# Nanobody replacements against a RelE/ParE family toxin

A tryptophan carried on a helix was the most distinctive residue of this site, where helices met a short strand. The target was a RelE/ParE family toxin from a gammaproteobacterial type II toxin-antitoxin system, and the binder was a nanobody (VHH). All structures and binding changes here were predicted by computation, and none was checked by measurement.

Target sequence: MEIKWLRKAIANIEAEFRYIAEEHPQAAERFINEVWRLTQLLKEQPAMGQEGRVPETRELILHNYPYIIPYRVRNNTIQVLRVFHSHRRTPTKW

Starting nanobody: QVQLQESGGGLVQPGGSLRLSCAASGSVGLLPNMGWYRQAPGKQREQVATISIVGNTDYADSVKGRFTISRDNAKNTVYLQMNSLKPEDTAVYYCNALNLFSTTGPTESWGQGTQVTVSS

Here is the predicted structure of the unmutated complex.
């Protein structure tokens, strides 16, 4: 099963990395490594995220960072839709 | 696509030094890892050194203490300072960059290589 990133998800990662890196470069690297690590686990466990608010979507929660990663599974492919900072540390919706 | 261009190779005597450079261009984005690999005639390509976007490094045992990798993220350029060169360092040196976050999945880019020859 492959992972594909929507352009907006890529832009989200780049913006958040640069934002964090201004003050905390090592935390910025941990952020991108954690995003990578968790999304790679989806190859083996596509349902590991919580059920998303949009039908046929799920959400990964980065517990050490206030970020949510919505994704969907289509045609044996995991599509990463966004990476965004939640309005709350325990997000409940998009 | 990311394109990689190496420079700085050449002929040097044992104990000498060289500095390799590799500039990334094109649709670069974030390059979480960049590095240098080498391939001597008749041998498999081997990792020499890698460096993360925040400067974490990893070196092959055979080059520790002699080679130093660094990068300039503003220029998307990675460097390899090679000191105390030995004949066994003779190889084609390849730049490598990994783009983890792309619309088509992770991509790995390689330069065309630069020859380093250590000989009397």
């Amino acid at each position: 099963m492959e992972i594909k990133w929507l352009r907006k998800a890529i832009a989200n990662i780049e913006a958040e990395f640069r934002y964090i890196a201004e003050e905390h470069p090592q935390a910025a690297e941990r952020f991108i490594n954690e995003v990578w690590r968790l999304t790679q686990l989806l190859k083996e466990q596509p349902a590991m995220g919580q059920e998303g608010r949009v039908p046929e979507t799920r959400e990964l929660i980065l517990h050490n960072y206030p970020y949510i990663i919505p994704y969907r599974v289509r045609n044996n492919t995991i599509q990463v839709l966004r990476v965004f900072h939640s309005h709350r540390r325990t997000p409940t919706k998009w | 696509q990311v394109q990689l261009q190496e420079s700085g190779g050449g002929l040097v005597q044992p104990g000498g030094s060289l500095r390799l450079s590799c500039a990334a261009s094109g649709s670069v984005g974030l390059l979480p890892n960049m590095g240098w690999y080498r391939q001597a005639p008749g041998k498999q390509r081997e990792q020499v050194a890698t460096i993360s976007i925040v400067g974490n490094t990893d070196y092959a045992d055979s080059v520790k203490g002699r080679f130093t990798i660094s990068r300039d993220n503003a220029k998307n350029t990675v460097y390899l300072q090679m000191n105390s060169l030995k004949p066994e360092d003779t190889a084609v040196y390849y730049c490598n960059a990994l783009n983890l976050f792309s619309t088509t999945g992770p991509t790995e880019s390689w330069g065309q290589g630069t020859q380093v020859t250590v000989s009397s």

Residues were numbered sequentially along each chain, without an antibody numbering scheme. Replacements were always in the binder, and each trial was built on the current lead, the best design up to that point. The starting nanobody had no reliable bound model.

## Trial 1: G29S

The predicted affinity conferred by G29S exceeded that of the starting design. A defined complex emerged, in which the CDR1 serine hydrogen-bonded to target E14. Serine offers a hydroxyl that suits a carboxylate and is less flexible than glycine, and either property may have helped. G29S was carried forward.

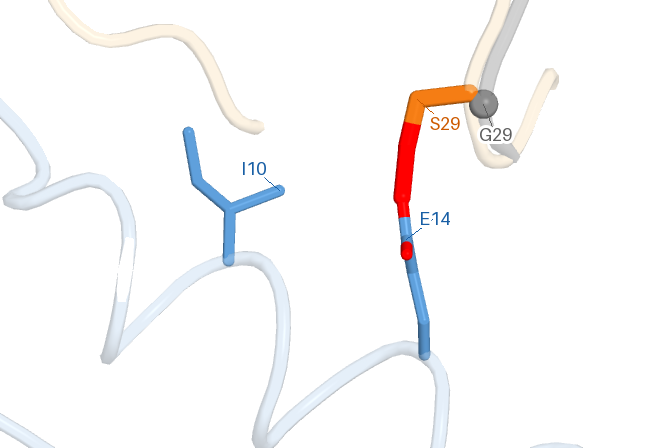
G29S near target I10 and E14, with the old side chain gray, the new one orange and target residues blue. Each close-up shows one of several predicted models, with close polar atoms joined by dashes; only those that persist from model to model count as bonds in the text.

## Trial 2: S27E

Judged against the current lead, S27E conferred improved predicted binding. Neither serine nor glutamate at this CDR1 position made a lasting contact with the target, so the contacts did not explain the gain. S27E was kept.

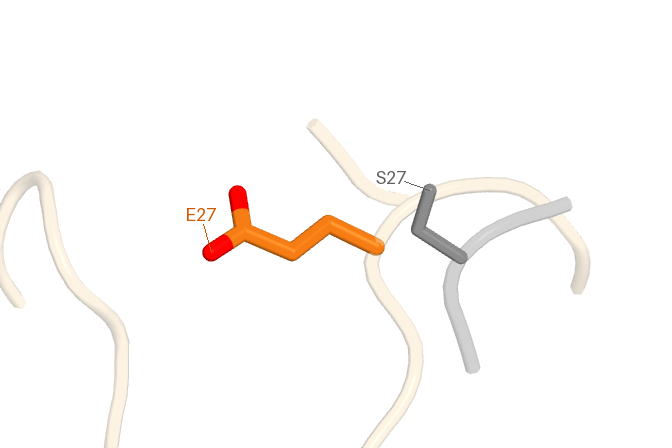
S27E, with no target residue near enough to draw.

## Trial 3: L30I

In this binder, L30I reduced predicted binding. The CDR1 leucine had rested against target E14 and F17, and isoleucine kept both while adding I13. Isoleucine branches closer to the backbone, which may have made the fit less comfortable despite its wider set of neighbours. Leucine stayed.

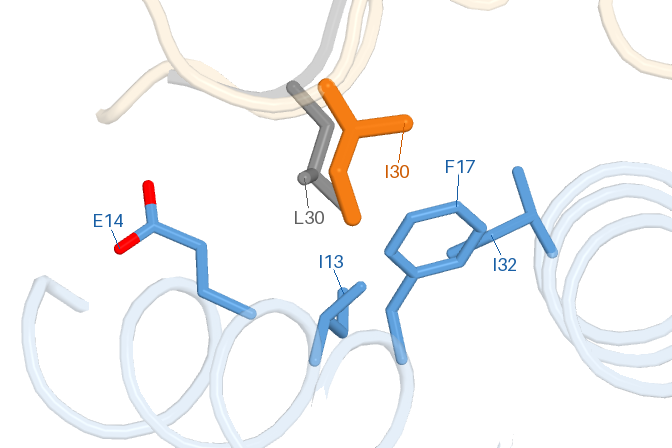
L30I beside target I13, E14, F17 and I32.

## Trial 4: S102V

In the models, S102V appeared to compromise binding severely. The CDR3 serine had formed a backbone-to-backbone hydrogen bond with W5 on the target's strand, whereas the variant could not be placed reliably. Valine has the same backbone groups, so its branched, nonpolar side chain probably hindered the close approach that this bond required. Serine was retained.

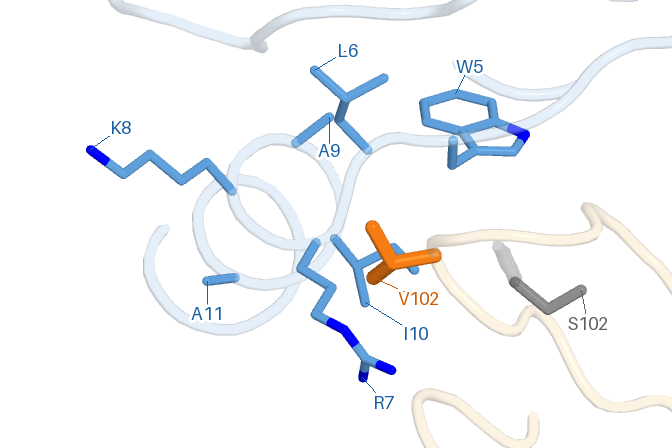
S102V overlaid on the earlier pose, beside target residues W5 through A11.

## Trial 5: V54R

As a result of V54R, predicted affinity decreased sharply. The CDR2 valine had nestled among target F17, P25 and E29, and with arginine no dependable complex formed. Arginine could in principle pair with that glutamate, but it was probably too long for the space. The replacement was dropped.

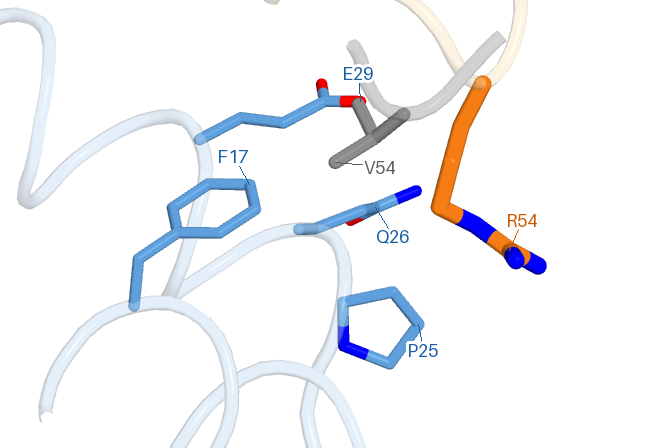
V54R near target F17, P25, Q26 and E29.

## Trial 6: V54K

The predicted affinity conferred by V54K trailed far behind that of the current lead. Lysine also left the binding mode unresolved, where valine had met target F17, P25 and E29. A slimmer positive side chain was thus no remedy, suggesting that compact packing mattered more here than a possible salt bridge. Valine stayed.

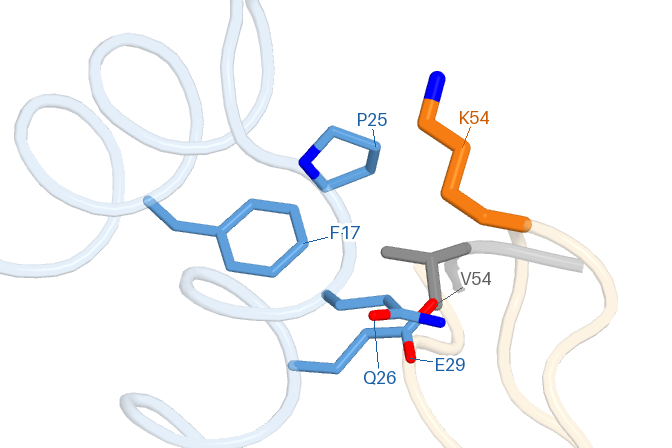
V54K near target F17, P25, Q26 and E29.

## Trial 7: F101Y

Judged against the current lead, F101Y conferred greatly diminished predicted binding. The CDR3 phenylalanine had lain in a hydrophobic cluster of target W5, I13, I32, V35 and W36, and the tyrosine variant had no trustworthy pose. Tyrosine adds only a hydroxyl, but burying one requires both room and a hydrogen-bond partner, and this cluster may have lacked either. Phenylalanine was retained.

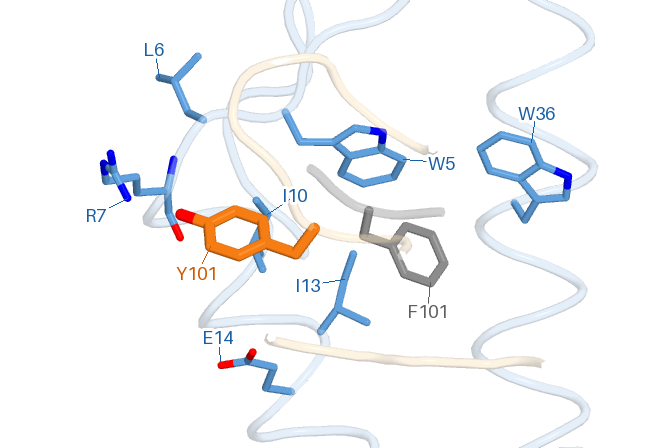
F101Y overlaid on the earlier pose, with target W5, L6, R7, I10, I13, E14 and W36.

## Trial 8: N33Q

In this binder, N33Q boosted predicted binding. The replacement lengthened a CDR1 amide side chain by one methylene, and neither version touched the target consistently. Any benefit was presumably indirect, perhaps through the shape of the loop. N33Q joined G29S and S27E in the current lead.

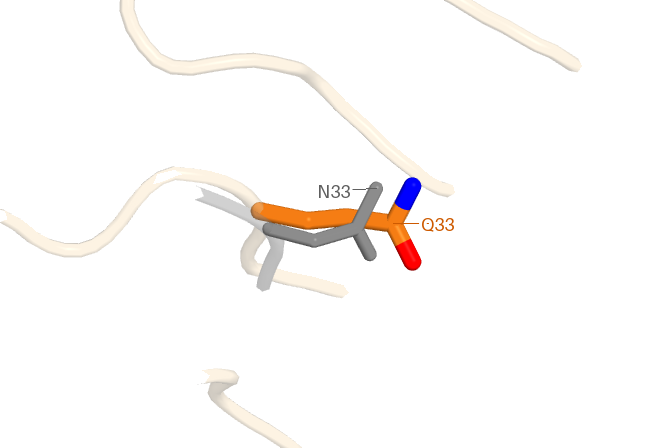
N33Q, with no target residue close enough to show.

## Trial 9: P32V+L100D+T107D

By prediction, P32V+L100D+T107D appeared to compromise binding heavily. Binder P32 in CDR1 had leaned on target I32, while in CDR3, L100 had packed against target W36 and T107 had grazed it. The variant yielded no credible complex. Two carboxylates beside an indole ring were a plausible cause, since charged groups are costly to strip of water, but the trial could not apportion blame. The set was discarded.

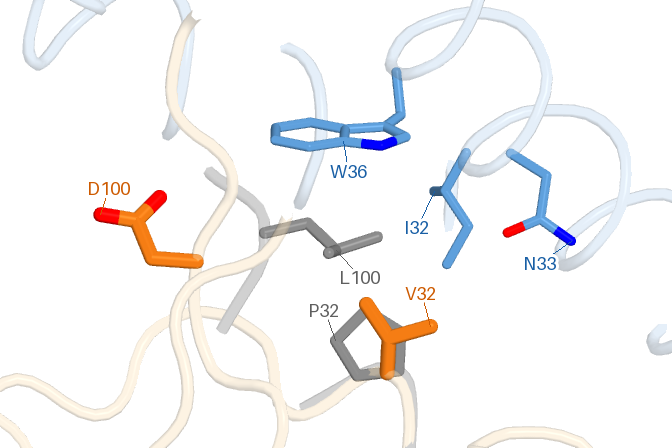
L100D and P32V overlaid on the earlier pose, near target I32, N33 and W36.

## Trial 10: N99A

As a result of N99A, predicted affinity decreased. This CDR3 position had no persistent target contact with either side chain, so the interface offered no direct explanation. The asparagine may have helped support the loop in this design, and it stayed in the current lead.

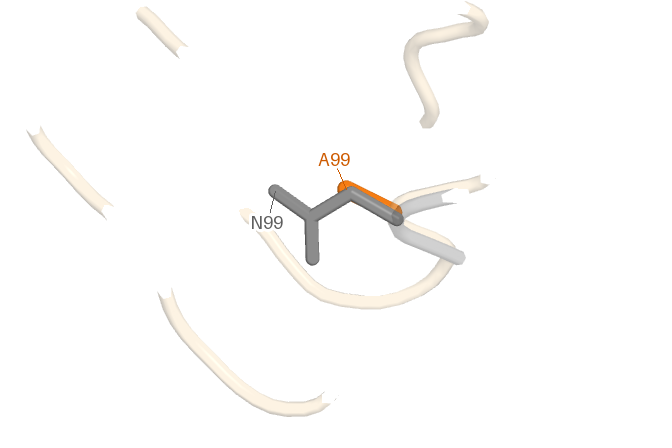
N99A, with no target residue within drawing range.

## Trial 11: L30F

The predicted affinity conferred by L30F trailed that of the current lead. Phenylalanine preserved the leucine's contacts with target E14 and F17 and also reached I13 and I32. As with isoleucine, touching more of the target did not help, which suggested that shape mattered more than reach. L30F was not kept.

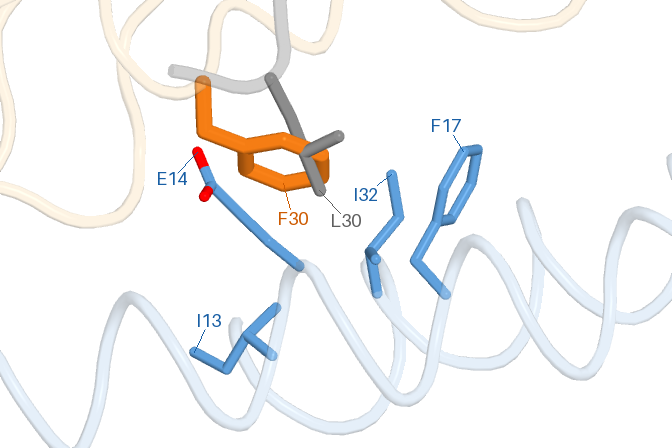
L30F beside target I13, E14, F17 and I32.

## Trial 12: L30I

Judged against the current lead, which now carried N33Q, L30I again conferred diminished predicted binding. Isoleucine added target I13 and I32 to the leucine's E14 and F17, but binder N56 lost its hydrogen bond to target Q26. A change in CDR1 may therefore have shifted how CDR2 sat. Leucine remained.

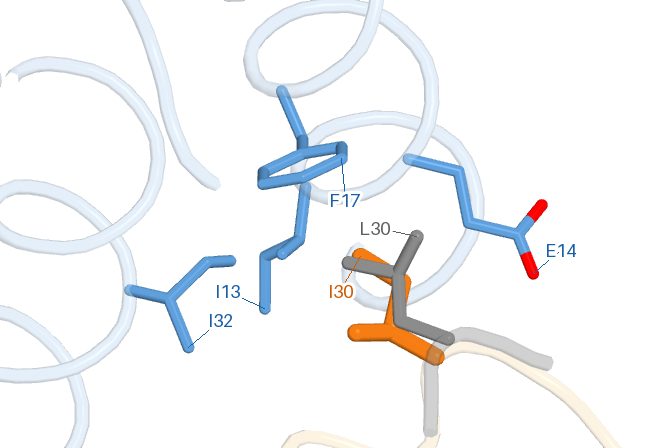
L30I among target I13, E14, F17 and I32.

## Trial 13: V54F

In this binder, V54F greatly reduced predicted binding. Valine's fit against target F17, P25 and E29 gave way to an uncertain pose. Because an uncharged ring fared as poorly as arginine and lysine, excess size was the simplest inference covering all three. Valine was retained.

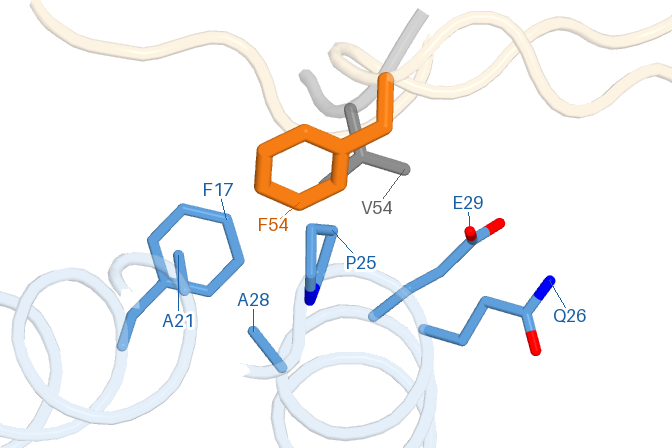
V54F near target F17, A21, P25, Q26, A28 and E29.

## Trial 14: P32V

In the models, P32V appeared to be roughly neutral. Valine, similarly small and nonpolar, took over the proline's contact with target I32, while binder S29 gained packing against target E14 and binder L30 against target I13. This pointed to one or both aspartates, alone or together with valine, as the likely trouble in trial 9. The current lead was unchanged.

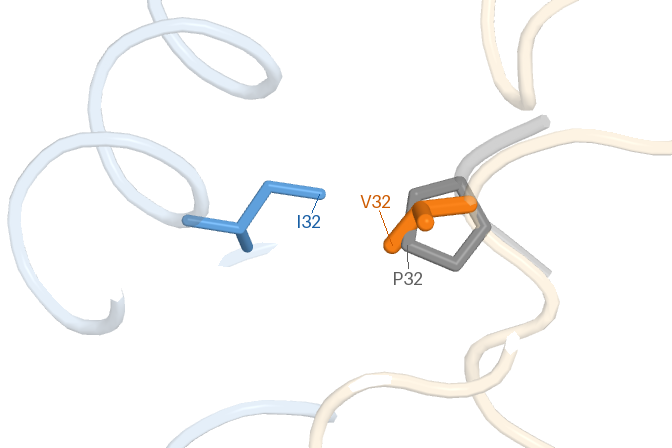
P32V beside target I32.

## Trial 15: P32N+N99A+P106E

As a result of P32N+N99A+P106E, predicted affinity increased markedly. Where the proline had packed against target I32, binder N32 only brushed target E29 and I32. Binder positions 99 and 106 in CDR3 had no stable target contact before or after. Binder L30 traded target F17 for I13, and binder S29 lost its hydrogen bond to target E14.

These contacts did not account for the gain. Removing two prolines may have let the loops settle differently, but no single replacement could be credited, and N99A alone had been unfavorable. All three were carried forward.

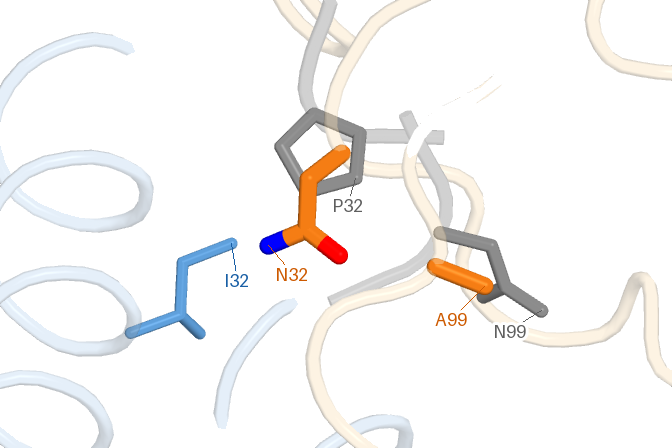
P32N and N99A, with target I32.

## Trial 16: L30M+N32R+I53W

The predicted affinity conferred by L30M+N32R+I53W fell far short of that of the current lead. At binder position 30, methionine met target E14, F17 and I32, where leucine had met I13 and E14. Binder R32 lost the asparagine's light contacts, and W53 in CDR2 lay against target F17 as isoleucine had.

Elsewhere, binder L100 gained target I32, but binder F101 lost it, binder V54 parted from target F17, and binder N56 lost its bond to target Q26. The added bulk may have displaced neighbouring contacts, though no one replacement could be blamed. The set was dropped.

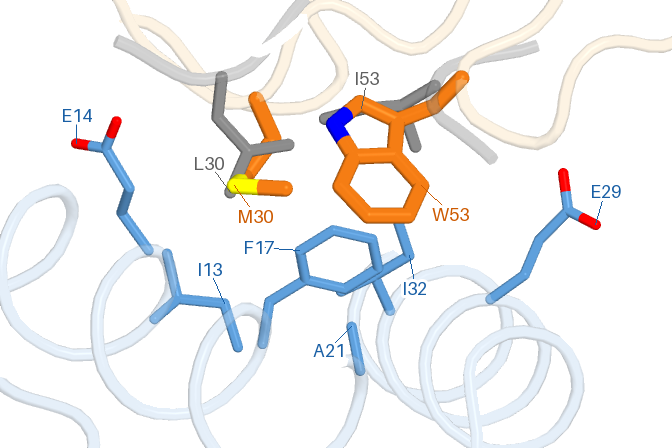
L30M and I53W with target I13, E14, F17, A21, E29 and I32.

## The final design

The best design came from trial 15 and carried S27E+G29S+P32N+N33Q+N99A+P106E. It had a confidently modelled interface and was predicted to bind far better than the start.

Final nanobody: QVQLQESGGGLVQPGGSLRLSCAASGEVSLLNQMGWYRQAPGKQREQVATISIVGNTDYADSVKGRFTISRDNAKNTVYLQMNSLKPEDTAVYYCNALALFSTTGETESWGQGTQVTVSS

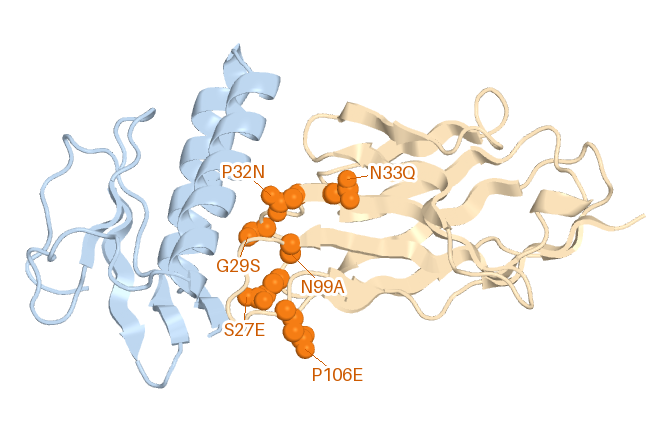
The whole final complex, with the target pale blue, the binder pale orange and side chains that differ from the start as orange spheres.

## What the predictions favored

In CDR3, the predictions favored phenylalanine at 101, against target W5, I13, I32 and W36, and a small serine at 102, whose backbone bonded to target W5. Binder L100 against target W36 and binder T103 against target R7 flanked this core.

In CDR2, they favored a compact valine at 54, against target F17, P25 and E29, with binder I53 also on F17. Polar side chains completed the patch, as binder S52 hydrogen-bonded to target E29 and binder N56 to both Q26 and E29. In CDR1, leucine was preferred at 30, beside target I13 and E14.

The models argued against larger residues at binder position 54, tyrosine at 101, valine at 102, isoleucine or phenylalanine at 30 and, less certainly, acidic groups near target W36. The predicted gains came from keeping the central contact residues intact while changing loop positions at or beyond the edge of the interface.